The target is phosphopantothenate--cysteine ligase 2 from Oryza sativa subsp. japonica.

Target sequence: MAADPTTGGGEAESFFRAAPPLRDQDRVAGDLADFVARHSGSGGGGRLAGVVCVTSGGTTVPLEQRCVRYIDNFSSGQRGAASTEYFLKAGYAVIFIYRRGSKQPYCRFLPEDSFLDLFELGEESDIQVPESHAAVVKTAIRNYRKAIDEGLLLKLPFTTIFEYLQLLQMVGTAMNCLGRQGMFYLAAAVSDFYVPWESMAKHKIESASGPLNMQLNQVPKMLFILRKQWAPSAFCVSFKLETDPDILLQKAEAALRKYGMNVVVANELANYKDVVVMVTSNGRTTVRRPSKEDDVEEQLIDLLVEMHSEHIMQLNQDVHKLT

Starting nanobody, numbered sequentially along the chain: EVQLVESGGGVVQPGGSLRLSCAASGFTFSIYALYWYRQAAGIERELIASIYRGGDTNYVDSVKGRFTISRDNSENTMYLQMNSLRAEDTGLYYCATPYWLSGKYEDYWGQGTLVTVSS

Structure prediction before any mutation:
């Protein structure tokens, strides 16, 4: 057998077989191979802190093969973009799988809707940045260029659930060779259902025909497949967002056990910028930002980096018991 | 079990200094952020300083430049150096860390140490 049927791979194989081909797949594969090799411990240039795959933004589910309409599982990408900045500060190399148009690392504070306000024409039509924006733009360029030029940040865009899962599979399998030095930080808002590609209308669906009925299939449980098949030694972090605080931690603990995650980060929608709870097999840790001007992600990443370091060592708790 | 024990409080004149300590046990000290809170009479506890795993710190404006938070992971102890003390710094000082126990998340607190700044 090409796949182990006991790992749940049959539904995943069907999903990928039926998915449209990933555009740019060969370029992505090459970029991944180069990035992973650069940061592998066996490649003579490994990073002591680690390599993390951050997923960010939300997936879409196309309703038509020539997609005019889609279901959007919205996320701004703020969590993933901010977290990427803090992982880079902590000495990680980052693979950033992101929804096109979502928040980007080092660009979170720049004016999106007024982008041209960042520029003016000076003498002789030279392009300049006005004094009011100069410090912010300089900082963003410096940080971004450092991450790119030092080979520490690889950005992989998606829009659809098909692209997202294809990229996650490619990254998951590429990072397997990193073993325990790999981390997955799965902050993207991923659709639970999809329209099978072969079942889609090839053209725009007409609205004049009355109620639209469509069959949605469940998206394969990619957290389970990632954990069991693609990168079994990696440190895996997932997110749970709820409006009801009474059930939030129950659902986070259930997800931890169901998918074998190392950490589930629990968020309440009303205050997710201010406080999160990290749920592990050893308990819960609350993370609070000191003020509204701070990122909750700073301490969250600091703690995840420490937990990941212990994961890499394997023997930390046994050493503490013996000493 | 998680234990946090503050010490070093006392009576001091305005402009004086004190160093508070928070001895911790029952958890892996080095992986948690640690906080100092202050509670004046009749007022809710106020977060005044935090220190993260990597040694980064943050302070509320009213103590910035006067107070210094630090940690010693080898001794499982956090400190607060308080300089240039003022009457409004009088209060009960708590150390805290978030921790999960027995299916519930909660902040763990010390018993507090009293600081009195009086002329």

All structures and binding outcomes here are computational estimates, and none has been measured.

Variant 1 makes the binder mutations I31->N in CDR1 and D56->S in CDR2. The starting nanobody, which is the first template, has no reliable placement on the target, so neither old residue has assignable contacts. The pair is predicted to be neutral. The binding mode remains undefined, and the template stays.

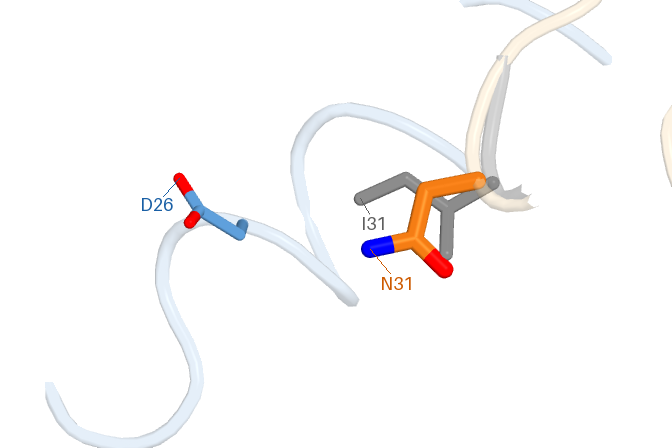
Binder mutation I31->N near target D26, with the old binder overlaid on the new pose, the old side chain gray, the new one orange and target residues blue. Only one of the repeated predictions is pictured each time, with dashes for its possible hydrogen bonds; a bond that most other predictions lack is treated as absent in the text.

Variant 2 combines I31->T with N58->Y in CDR2, again at positions with no known partners. By the score it is just as poor as the template. A smaller residue at 31 and an aromatic ring at 58 produce no credible complex, and the variant is set aside.

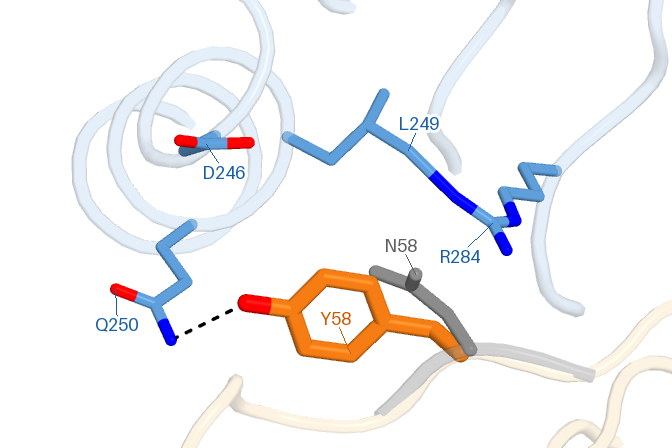
Binder mutation N58->Y with target D246, L249, Q250 and R284.

Variant 3 changes all three loops with I31->T, D56->Y and E106->T, replacing a hydrophobic residue and two acids whose contacts are unknown. Predicted affinity does not move. Shedding negative charge in this combination is not enough to settle a pose, so the template is unchanged.

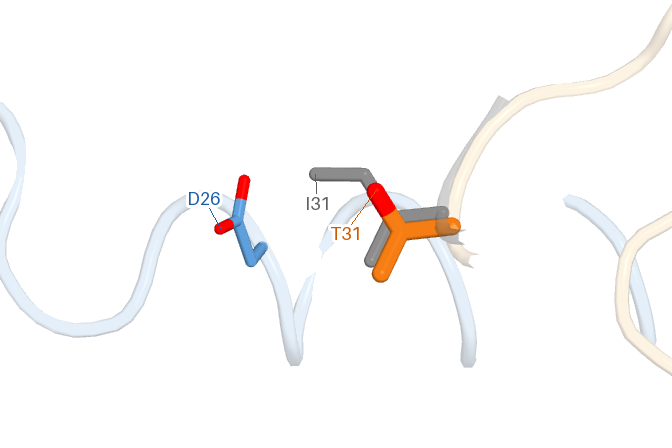
Binder mutation I31->T beside target D26.

Variant 4 joins I31->T and D56->S to Y52->W, which enlarges a CDR2 ring that also lacks defined partners. By the model, it is no more likely to bind than the template. Its placement is still uncertain, and it is not adopted.

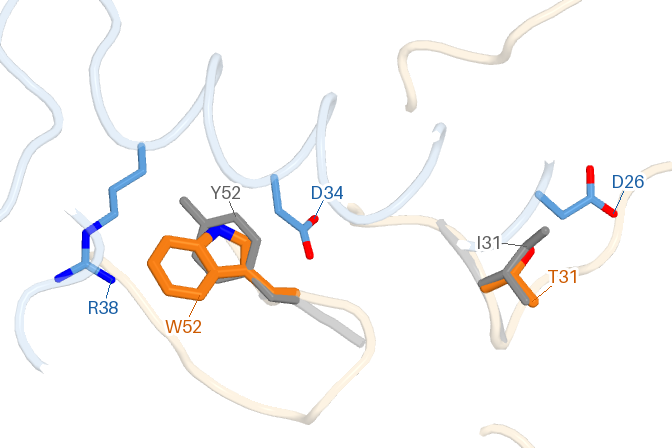
Binder mutations Y52->W and I31->T with target D26, D34 and R38.

Variant 5 also carries I31->T and D56->S, this time with Y105->W in CDR3 of the unplaced template. It is superior by the score and becomes the template, with a pose that can now be interpreted. Binder W105 lies against target A29, L32, A33, M170, T173 and A174, and hydrogen bonds to T173 and the backbone of M170. Binder S56 hydrogen bonds to target R38, while binder T31 only grazes target D26 and G30.

The broad indole probably anchors the nanobody by covering a largely nonpolar patch between two helical segments. The other two mutations also appear in variant 4, which points toward W105, although that comparison differs at position 52 as well.

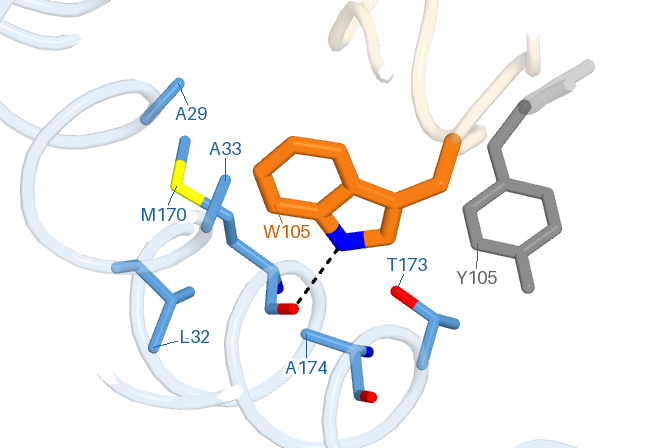
Binder mutation Y105->W among target A29, L32, A33, M170, T173 and A174.

Variant 6 makes W105->Y and D107->Q. In the template, W105 bridges the two target helices and D107 has no persistent partner. Predicted affinity falls, and the model can no longer place the binder reliably. Tyrosine may cover too little of the nonpolar patch, though an effect of Q107 cannot be excluded. The template is kept.

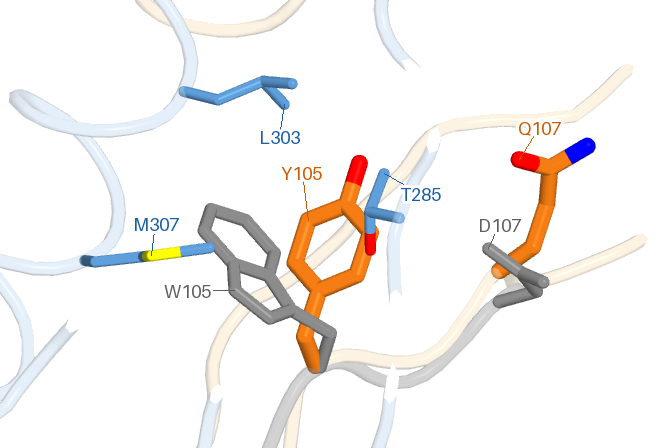
Binder mutations W105->Y and D107->Q with target T285, L303 and M307.

Variant 7 carries S56->D, K104->E and W105->Y. Binder S56 bonds to target R38, K104 makes no lasting contact, and W105 occupies the patch around target M170. The set is predicted to be deleterious and is dropped. No trustworthy pose remains, so there is no evidence that the new aspartate pairs with R38. Losing the indole is a plausible cause, confounded by two charge changes.

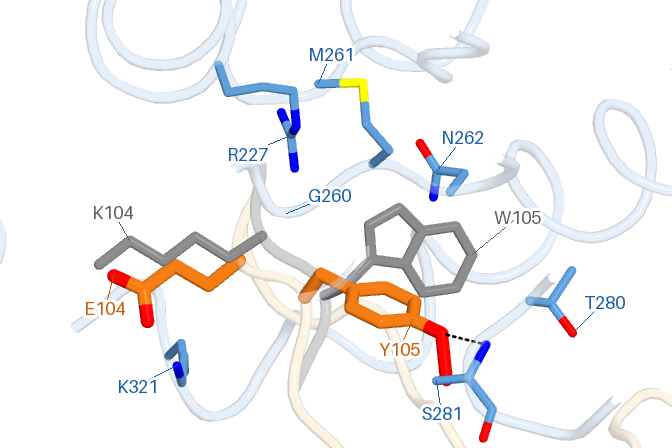
Binder mutations W105->Y and K104->E with target residues including R227, M261, N262 and K321.

Variant 8 pairs S102->R, at a CDR3 position without steady target contact, with W105->Y at the patch between the helices. It is inferior by the score and leaves the template in place. The pose becomes uncertain even with binder T31 and S56 present, suggesting that these two cannot hold it without the tryptophan.

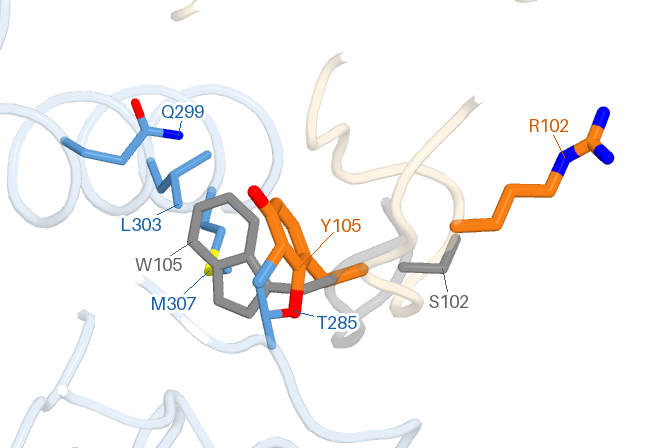
Binder mutations W105->Y and S102->R with target T285, Q299, L303 and M307.

Variant 9 introduces S56->E, W105->Y and D107->Y, replacing the partner of target R38, the indole on the helices and an aspartate with no stable contact. Together they are expected to reduce affinity, and none is retained. New contacts cannot be assigned with confidence. A longer acid at 56 and an extra ring at 107 apparently do not make up for what is removed.

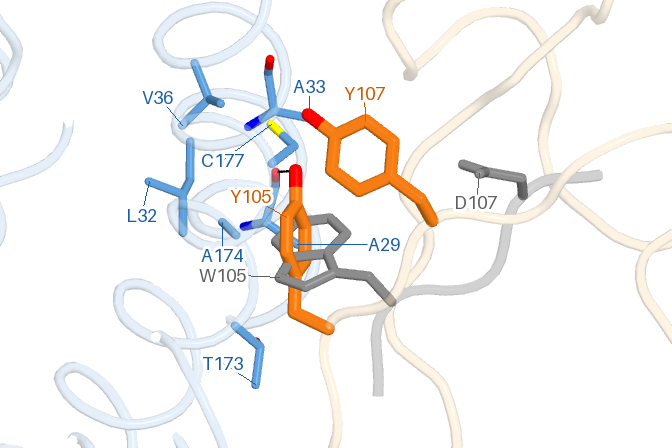
Binder mutations W105->Y and D107->Y with target A29, L32, A33, V36, T173, A174 and C177.

Variant 10 makes S56->D and W105->Y, altering the residues that meet target R38 and the nonpolar patch, and leaving T31 as the only difference from the start. The model finds it less likely to bind, with no dependable pose, and the template holds. Every variant that restores Y105 loses the binding mode. This strongly suggests a need for tryptophan, although position 105 is never changed alone.

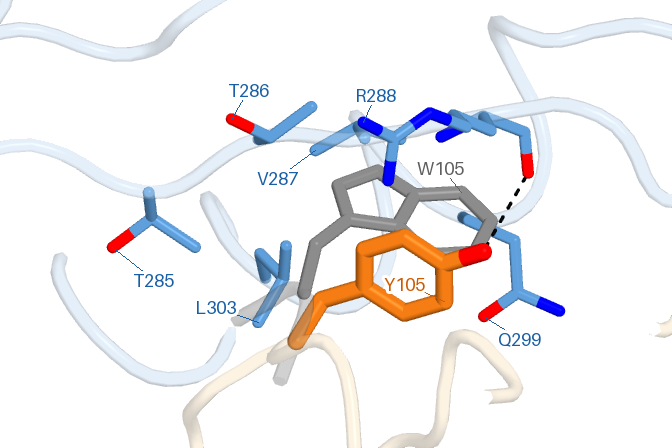
Binder mutation W105->Y with target T285, T286, V287, R288, Q299 and L303.

Variant 11 makes T31->R and R53->K. Binder T31 lightly brushes target D26 and G30, while binder R53 forms a salt bridge with target D31 and a backbone hydrogen bond to D34. Predicted affinity rises sharply, and this becomes the template.

Binder R31 now forms a salt bridge with target D31 and rests against R27 and G30, despite the like charge of R27. Binder K53 preserves both of the old arginine's interactions and also packs against target D34. Nearby, binder T28 and Y32 gain hydrogen bonds to target D26, while binder W100 loses contact with target A29. A second cation at the acidic helix face and a better seated CDR1 could explain the gain, but the two mutations share the credit.

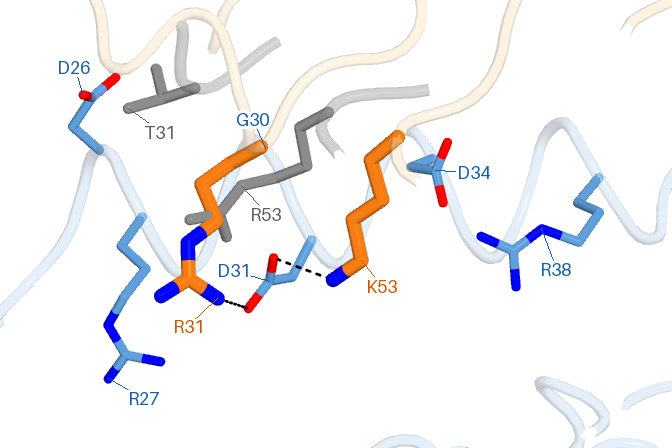
Binder mutations R53->K and T31->R with target D26, R27, G30, D31, D34 and R38.

Variant 12 combines A33->V in CDR1 with K104->E. Binder A33 sits against target D34, and K104 has no consistent partner. The variant is far superior by the score, and both mutations pass into the template. Binder V33 reaches target A37 as well as D34, and binder P98 gains packing against target A33. Valine probably fills spare room beside the helix. E104 makes no steady contact, but a longer-range charge effect is possible, so the gain cannot be assigned to valine alone.

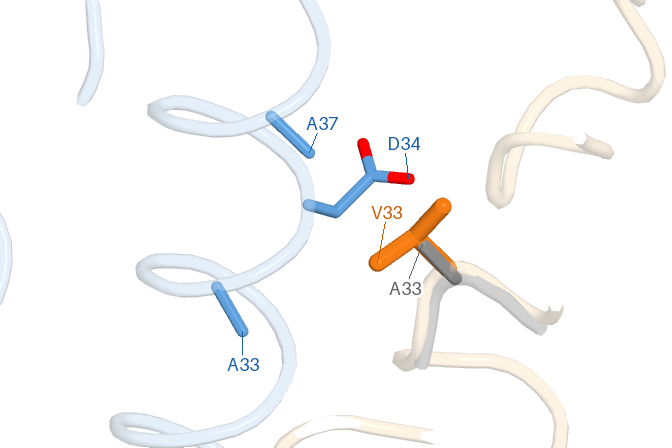
Binder mutation A33->V with target A33, D34 and A37.

Variant 13 changes three aromatic residues through Y32->K, Y52->H and W100->Y. Binder Y32 hydrogen bonds to the side chain and backbone of target D26 and lies across D26, A29 and G30. Binder Y52 covers target D34, A37 and R38, and binder W100 meets target Q25, Q169 and M170. The combination is predicted to be strongly deleterious, so the template stands. The model loses any definite placement, perhaps because aromatic surface shrinks in all three loops at once. The cost of each mutation is unknown.

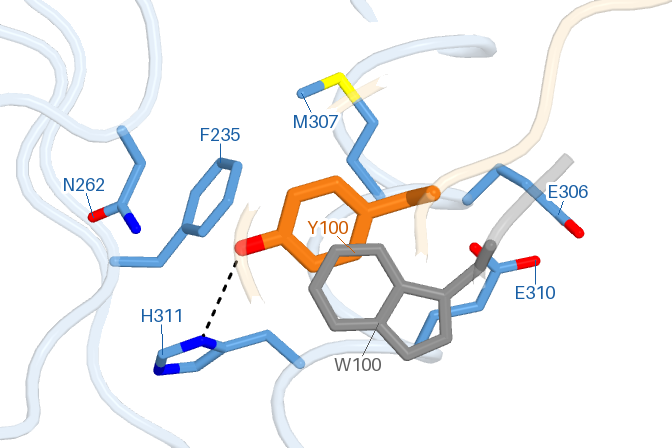
Binder mutation W100->Y with target F235, N262, E306, M307, E310 and H311.

Variant 14 makes the single mutation R31->Y. In the template, this arginine pairs with target D31, touches G30 and sits close to the positive R27. The change is expected to reduce affinity and is not kept. Binder Y31 leans on target D26 and R27, but the salt bridge is gone, as are the backbone hydrogen bond from binder T28 to target D26 and the packing of binder Y32 against target A29.

Binder V33 gains contact with target A33, and binder Y52 and N58 bond to the backbones of target G43 and S42, respectively. These additions apparently do not compensate. The likely lesson is that pairing with D31, and the CDR1 seating that accompanies it, outweighs any repulsion from R27.

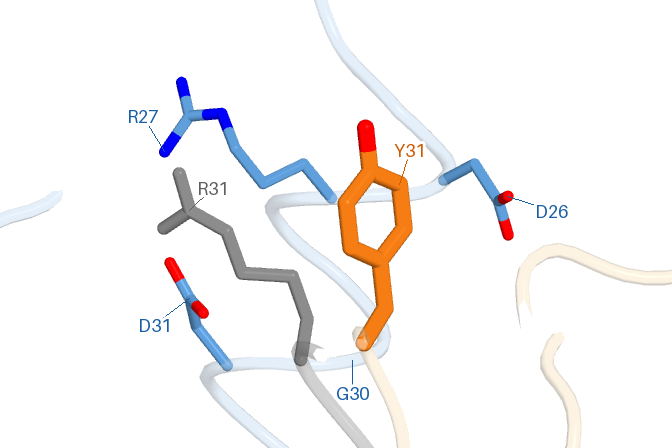
Binder mutation R31->Y with target D26, R27, G30 and D31.

The best design overall is variant 12, which the model finds far more likely to bind than the start and places with confidence. It carries I31->R, A33->V, R53->K, D56->S, K104->E and Y105->W.

Final sequence: EVQLVESGGGVVQPGGSLRLSCAASGFTFSRYVLYWYRQAAGIERELIASIYKGGSTNYVDSVKGRFTISRDNSENTMYLQMNSLRAEDTGLYYCATPYWLSGEWEDYWGQGTLVTVSS

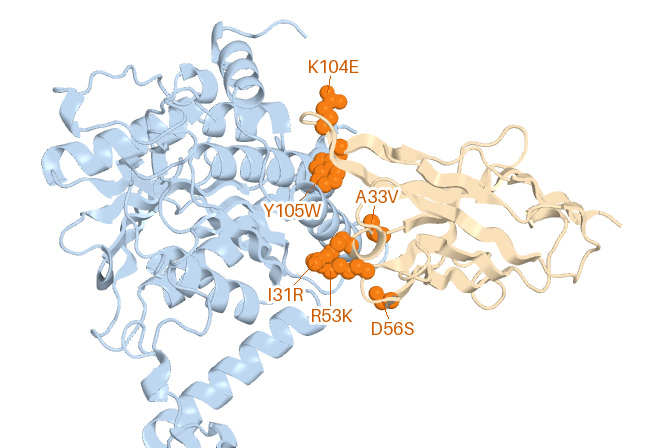
The whole final complex, with the target pale blue, the binder pale orange and side chains that differ from the start as orange spheres.

The predictions favor a binder that follows the target's helical surface from Q25 to R38 and reaches across to Q169, M170, T173 and A174. The most consistent preference is tryptophan at binder position 105, offering a broad nonpolar face with hydrogen bonding. Target D31 is best served by positive side chains, here binder R31 and K53, while target D26 takes hydrogen bonds from binder T28 and Y32. Binder Y32, Y52 and W100 supply aromatic packing, V33 and P98 fit compactly against the helix's alanines, and the small, polar S56 meets target R38.

The predictions argue against tyrosine at binder position 31 or 105, and against replacing the aromatics at 32, 52 and 100 together. Acids at 56 appear only in poorly rated designs, but always alongside Y105, so their own cost is unresolved. Only the preference for arginine over tyrosine at 31 rests on a single mutation of the template; the others are inferred from combined changes and modelled contacts.